Designing a minibinder for 6-carboxy-5,6,7,8-tetrahydropterin synthase

How can a small protein cover exposed hydrophobic side chains while accommodating the charged and polar groups around them? This site on 6-carboxy-5,6,7,8-tetrahydropterin synthase from Alphaproteobacteria poses that problem, with phenylalanines, leucines and prolines lying among histidines and charged loops.

Target sequence: MFEICFTRRYSMSHRLYSLKDSRCFVPHGHNEFVKVYLSRPENDALDGDTNMMAPFDTLKKTWHQWVDNHLDHSLHLSDKDPLIGFFRDNEPENLAHLLVTPGDPTTEALAACLFAKINAFLNDLGLGIVCRRLEIEETPTNTVIFHGDPDKALCTDSYPGPARPWWKRADMSINDLA

Starting binder, 65 residues: MKRYERFDHFPNFDLMEKALEWVLKILEENGGNPEIIEYVKEELKELREAKKEYEEEEGEDHEFH

Predicted complex (target, then binder):
Amino acid sequence: MFEICFTRRYSMSHRLYSLKDSRCFVPHGHNEFVKVYLSRPENDALDGDTNMMAPFDTLKKTWHQWVDNHLDHSLHLSDKDPLIGFFRDNEPENLAHLLVTPGDPTTEALAACLFAKINAFLNDLGLGIVCRRLEIEETPTNTVIFHGDPDKALCTDSYPGPARPWWKRADMSINDLA
Amino acid sequence: MKRYERFDHFPNFDLMEKALEWVLKILEENGGNPEIIEYVKEELKELREAKKEYEEEEGEDHEFH
Repeated sequence: MFEICFTRRYSMSHRLYSLKDSRCFVPHGHNEFVKVYLSRPENDALDGDTNMMAPFDTLKKTWHQWVDNHLDHSLHLSDKDPLIGFFRDNEPENLAHLLVTPGDPTTEALAACLFAKINAFLNDLGLGIVCRRLEIEETPTNTVIFHGDPDKALCTDSYPGPARPWWKRADMSINDLA
Repeated sequence: MKRYERFDHFPNFDLMEKALEWVLKILEENGGNPEIIEYVKEELKELREAKKEYEEEEGEDHEFH
């Protein structure tokens, strides 16, 4: 089976609201790399002519646009983080810079959200291409690999957003705060 | 390494400064961990110095406006 792999760099910041006695409670950032592994599970044979499994530019375009223009330089916050209320009340123009996860925005939570997001983009393309593995290199020595089910990995029981949250939509959103 | 490069992961300096100021305010008002309070104060100091350094480089290019 063939897999097509793409890597994209972005910068982010986050804080872990639940860790009040840790430096992680204070906003801090990383330069991260997201690596995605794409396949066409129902038809992985080459045709003997062009031998093109999928147009790479078509697979990349919307995903890289979202990463570069919306994920990059975003501040990641728990959906329970009172900082969201502060920005809503005092600096509502900055809400567009917030990426909101169900619970603390750990690299694990982001990996599950990004896995869902790229599959929403791929499903919208209708090419039979899926992402089955995603990696986030948080630091040179710490990498999170996700190849599970985001609906089982993320606890959304108290998530205030819509039933179809931003990470399940093929759009440019990074939160459901509007 | 320029001082502001440590902070170039954030959306912008003003957003980050406001976030750190709010975090500090809430920690002080609620009797937060003293070690974390001191850490935020140091981060705010470093961020403000980095912002000033960054603005001085930008101001050199735009001093007539």

The binder meets the site with an early loop, its second helix, and its third helix with the loop leading into it. Each design makes one swap in the incumbent, the best binder so far. All structures and binding changes here are computational predictions, not measurements.

1. What does P11A do to the binder's affinity for the target? Predicted affinity decreases. In the binder's early loop, P11 rests against target H73, S74, L75 and H97, whereas alanine only grazes H73. Contacts also shift along the second helix, where binder K18 leaves target F86 and binder A19 leaves target L83. The proline ring may supply both packing and loop stiffness in this version of the binder, which remains the incumbent.

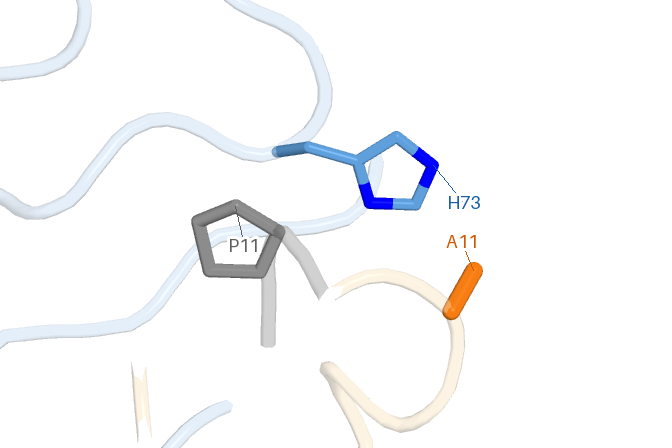
P11A near target H73, with the old binder laid onto the new pose, the old side chain gray, the new one orange and the target's residues blue. Each close-up shows one of several predicted models, with close polar atoms joined by dashes; the description keeps to bonds found in a majority of the models.

2. Would N12K make the binder better? Probably not; it looks worse in the model. Binder loop residue N12 lightly brushes target N94 and H97. Lysine makes a hydrogen bond to N94, but nearby binder H9 loses its hold on target S11 and N31, including a hydrogen bond to the latter. The new bond apparently fails to repay the disturbance to the loop.

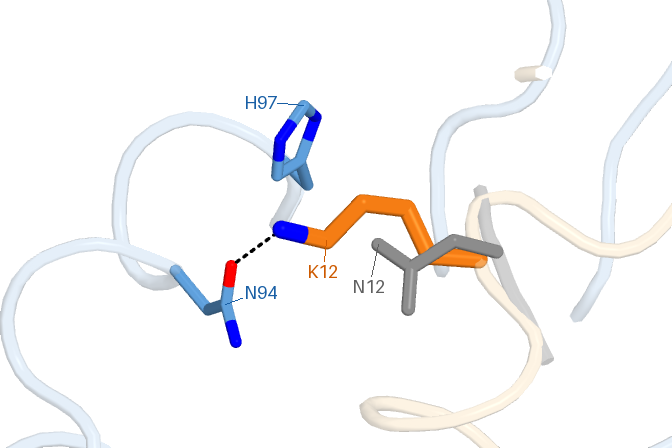
N12K beside target N94 and H97.

3. Could V40A weaken the interaction with the target? Unlikely; it is predicted to strengthen it. Valine and alanine both touch target V26 from the binder's third helix, and binder H9 actually loses contact with target H30 and N31, so the contacts do not explain the gain. Perhaps a smaller side chain lets the helix settle more comfortably, and alanine generally suits helices better than valine does. V40A is carried forward in the new incumbent.

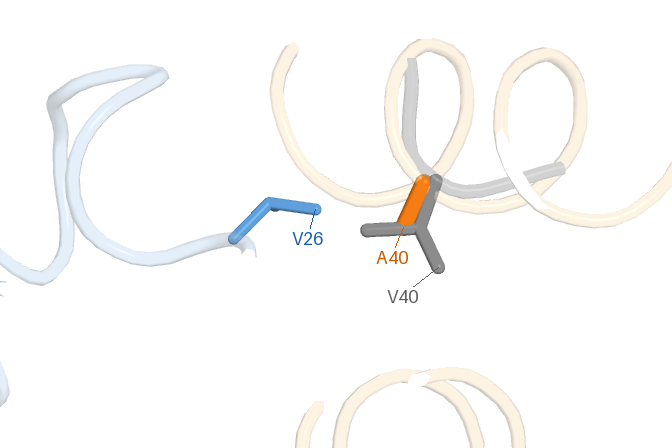
V40A beside target V26.

4. Up, down or flat: where does L15H send binding? Down, and the predicted drop is large. From the binder's second helix, L15 lies against target F87, N94 and H97. Histidine keeps only N94, to which it makes a hydrogen bond. A polar ring seems a poor replacement for a hydrocarbon side chain next to the target's phenylalanine, even when it finds a bonding partner.

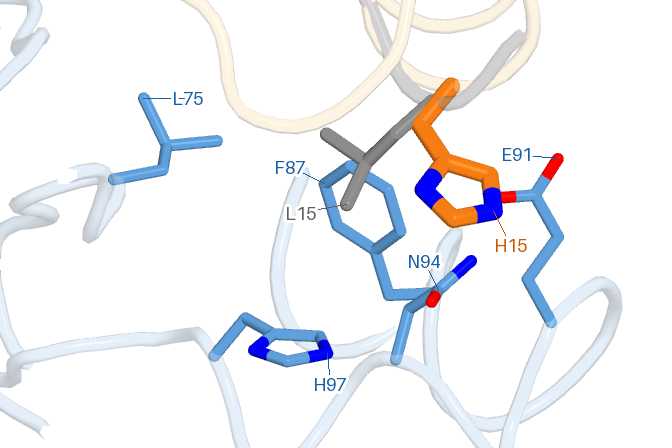
L15H among target L75, F87, E91, N94 and H97.

5. Is binding diminished in the L20R design? No, it is predicted to stay about the same. Like leucine, arginine at this second-helix position leans on target P27, and it adds a hydrogen bond to that residue's backbone. Meanwhile, binder A19 and A40 lose touch with target L83 and V26, respectively. Gains and losses may cancel, and the incumbent keeps L20.

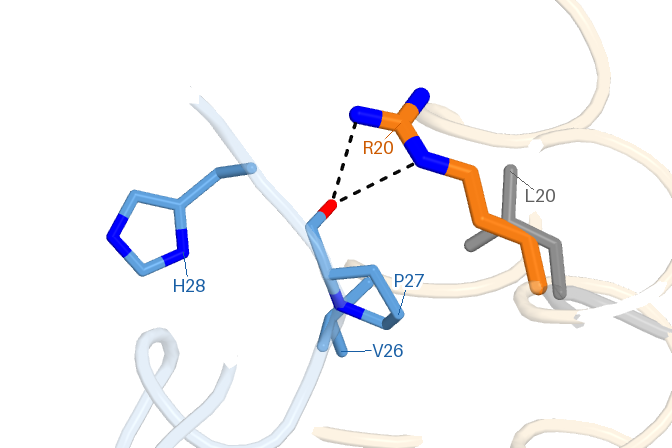
L20R beside target V26, P27 and H28.

6. How does A40Y affect affinity for the target? Computed affinity falls sharply. Tyrosine touches target V26 just as the binder's alanine does, so the contacts alone offer no explanation. With alanine favored over valine and tyrosine far behind alanine, a reasonable inference is that this part of the third helix has little room for bulk.

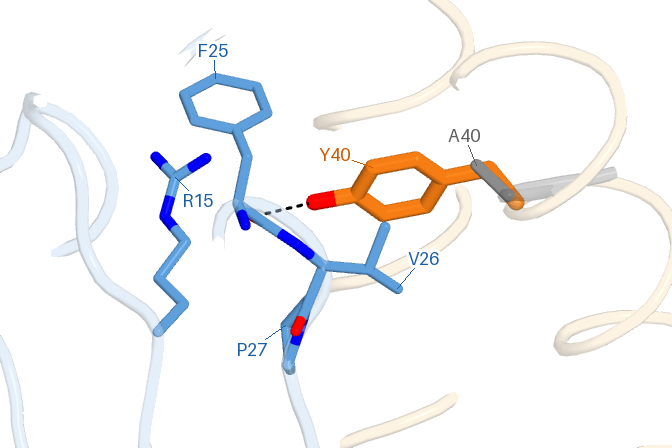
A40Y with target R15, F25, V26 and P27.

7. Would A19Y improve the binder? Probably not; the prediction is far worse. In the incumbent, A19 on the second helix nestles against target L83 and F87. Tyrosine retains F87 and reaches target L75, but gives up L83. Although an aromatic ring suits hydrophobic neighbors in principle, this one is probably too large for the space between binder and target.

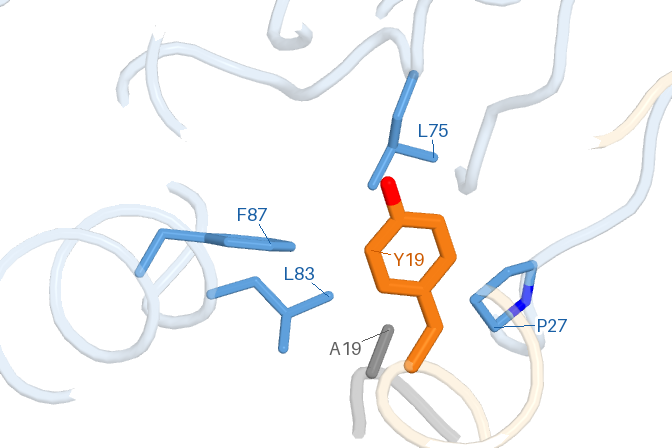
A19Y among target P27, L75, L83 and F87.

8. Could W22F loosen the binder's grip? Unlikely; the model expects it to tighten. Both rings extend from the second helix onto target P82, L83 and F86, so no new partner accounts for the improvement. Phenylalanine is smaller and lacks tryptophan's polar NH, which may make it a better fit for this nonpolar patch. W22F joins V40A in the incumbent.

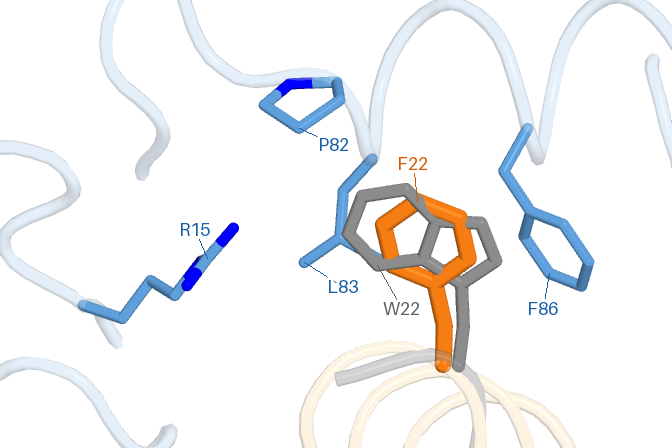
W22F with target R15, P82, L83 and F86.

9. Does binding go up, go down or stay flat with I36Q? Down, according to the model. On the binder's third helix, I36 covers target D21, S22 and R23. Glutamine hydrogen-bonds to the backbone of target K20 and S22 and still touches D21 and S22, but loses R23. Farther away, binder F10 leaves target H28 amid other rearrangements. Isoleucine's shape may matter more than hydrogen bonds that water could also supply.

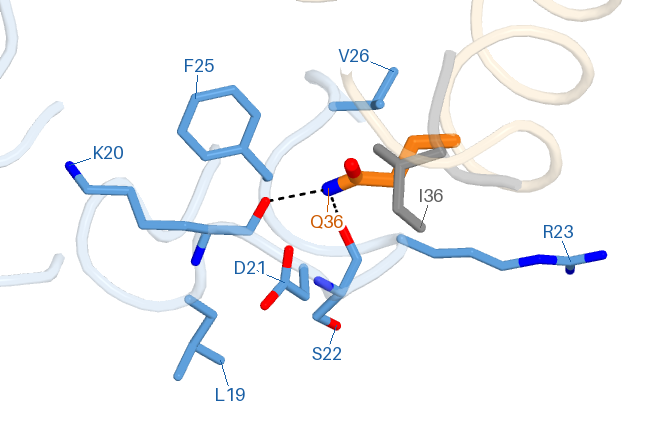
I36Q near target K20, D21, S22 and R23.

10. Does L27F diminish binding to the target? Yes, predicted binding is diminished. Either side chain on the binder's second helix meets target F25. With phenylalanine, however, binder F10 loses target S13 and H28, and binder L15 loses target H97, although binder M16 gains target S13. The larger ring may nudge the binder enough to spoil its fit elsewhere.

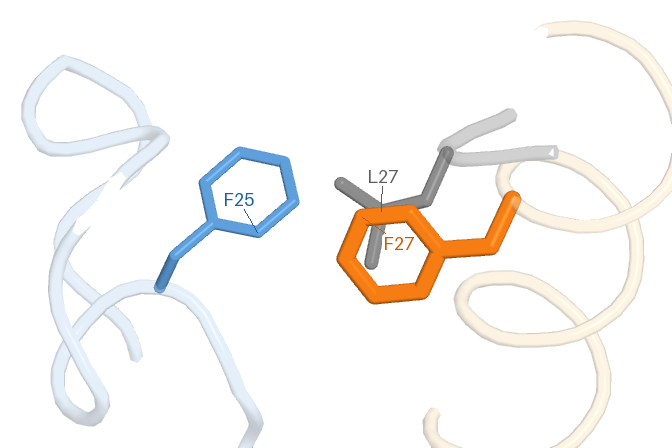
L27F beside target F25.

11. What is the effect of P11A now that the incumbent carries V40A+W22F? There is no discernible change in predicted affinity. Binder P11 now only skims target S13, H73, S74, L75 and H97, and alanine skims H73 alone. Proline sits more firmly on the target in the starting binder, which may explain why the same swap is costly there. The incumbent keeps its proline.

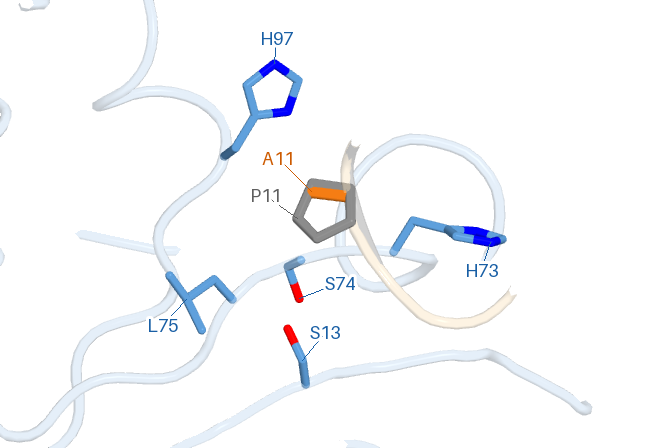
P11A with target S13, H73, S74, L75 and H97.

12. Would P11H make a better binder? Probably not; its modelled binding is weaker. Histidine trades proline's light contacts for no consistent contact at all. Its neighbors in the binder loop suffer too: H9 loses a hydrogen bond to the backbone of target G29, and F10 leaves target S13. Since this incumbent tolerates alanine, histidine's bulk or polarity is a likelier cause than the absence of proline.

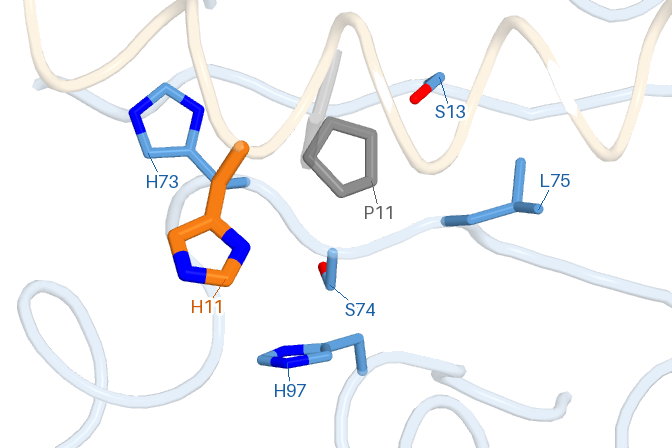
P11H with target S13, H73, S74, L75 and H97.

13. Could Y39D weaken the interaction? Yes, the model suggests it does. Binder Y39, on the third helix, lies across target R23 and V26. Aspartate keeps R23 and forms a salt bridge with it, but lets go of V26. The binder also shifts on the target, rearranging the hydrogen bonds of its early loop. A charge pair apparently cannot replace the broad ring that helps seat this helix.

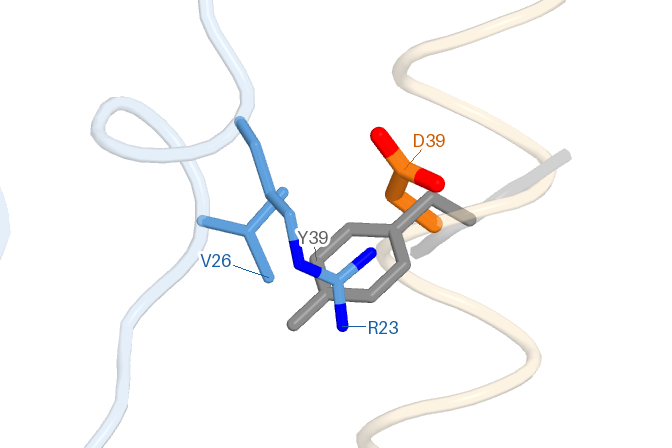
Y39D beside target R23 and V26.

14. Up, down or flat: what happens to binding with I36K? Steeply down, in the prediction. Lysine exchanges isoleucine's packing against target D21, S22 and R23 for a hydrogen bond to the backbone of target K20. Binder N33 also loses its hydrogen bond to target D21. As with glutamine, lost packing is a plausible cause, perhaps made worse by a positive charge near target K20 and R23.

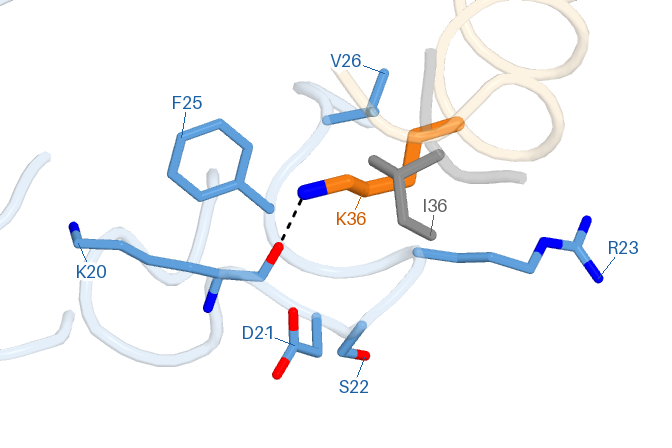
I36K near target K20, D21, S22 and R23.

15. Is binding reduced in the L15V design? No, computed binding holds roughly level. Valine keeps leucine's contacts with target F87 and N94 but not H97, while binder H9 moves its hydrogen bond from target G29 to N31. Set beside the histidine result, this suggests that nonpolar contact with F87 matters more than leucine's full reach. L15 stays in the incumbent.

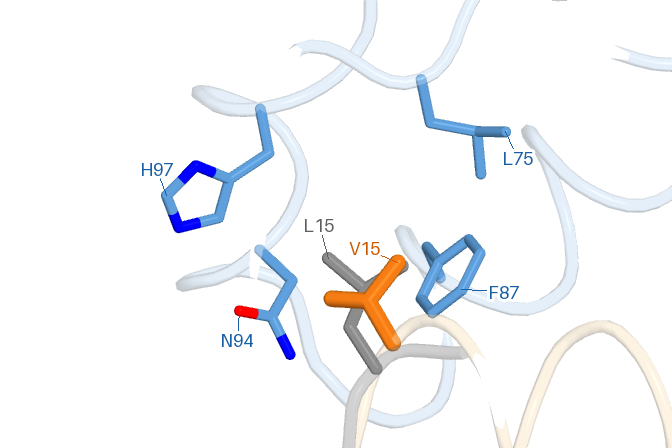
L15V among target L75, F87, N94 and H97.

16. How does affinity respond to A19S? The model shows no clear effect. Serine sits against target L83 as the binder's alanine does, with a mix of contacts gained and lost elsewhere. Both serine and tyrosine bring a hydroxyl, but only the small residue is tolerated, so size looks like the main constraint. The incumbent is unchanged.

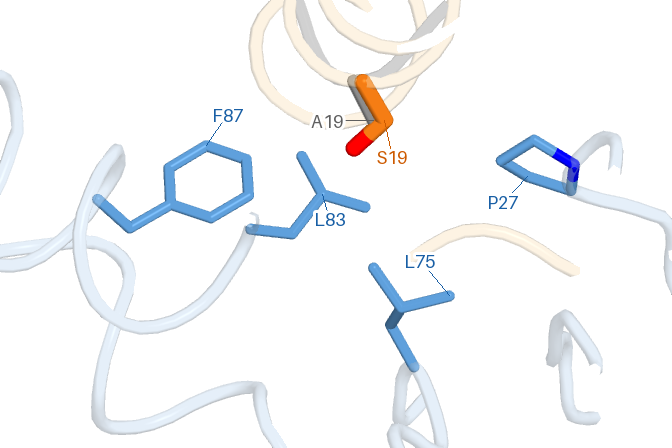
A19S among target P27, L75, L83 and F87.

17. Would the binder be better with L27W? Probably not; it is predicted to be much worse. Tryptophan preserves leucine's contact with target F25, yet binder D8 and H9 lose their hydrogen bonds to target H73 and G29, and binder F10 leaves target H28. New contacts elsewhere do not make up the difference. The penalty grows from phenylalanine to tryptophan, suggesting that bulk here unsettles the distant loop.

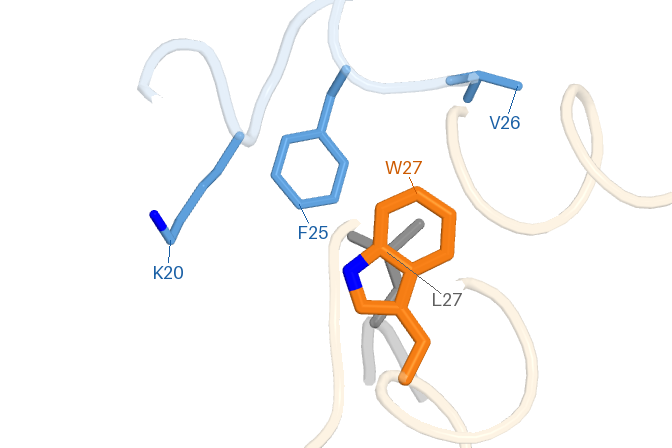
L27W with target K20, F25 and V26.

18. Could L27A weaken the hold on the target? Unlikely; predicted binding stays similar. Unlike leucine, alanine makes no lasting contact with target F25, but binder I36 picks up that residue and binder A19 gains target F87. These adjustments may compensate, making a smaller side chain easier to accommodate than a larger one. The swap is not kept.

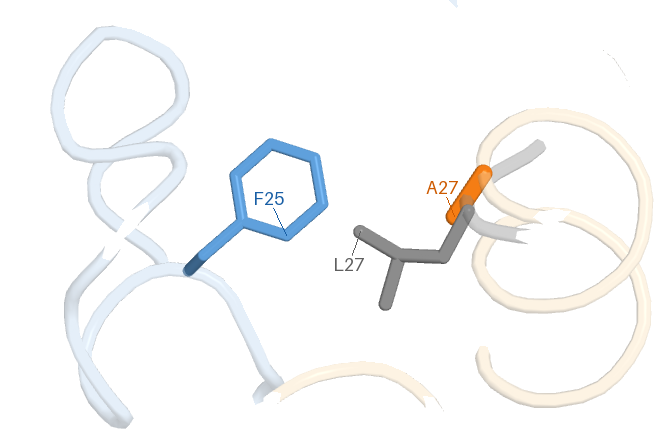
L27A beside target F25.

The best design overall is V40A+W22F, which is predicted to bind better than the starting binder and has a confidently modelled interface.

Its sequence: MKRYERFDHFPNFDLMEKALEFVLKILEENGGNPEIIEYAKEELKELREAKKEYEEEEGEDHEFH

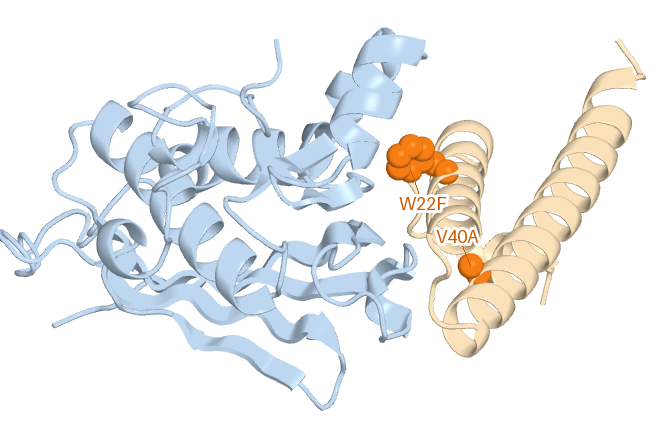
The whole complex, with the target pale blue, the binder pale orange and the side chains of V40A+W22F as orange spheres.

What, then, does this target want from a binder? The predictions favor a largely nonpolar helical face with carefully sized side chains. On the binder's second helix, that means leucine or valine at position 15 against target F87, a small residue at 19 against target L83, and phenylalanine over tryptophan at 22 against target P82, L83 and F86. Position 27, near target F25, accepts leucine or alanine, and position 20, on target P27, accepts leucine or arginine. On the third helix, the predictions favor isoleucine at 36 across target D21 to R23, tyrosine at 39 over target R23 and V26, and alanine at 40 beside V26.

Binder D8, H9, F10, M16, K18, V23 and N33 complete the modelled interface, though their preferences are untested. In the early loop, the predictions support keeping P11 and N12. They argue against aromatic bulk at binder positions 19, 27 and 40, and against giving up packing at 15, 36 or 39 for a hydrogen bond or salt bridge, even where the facing target residues are polar.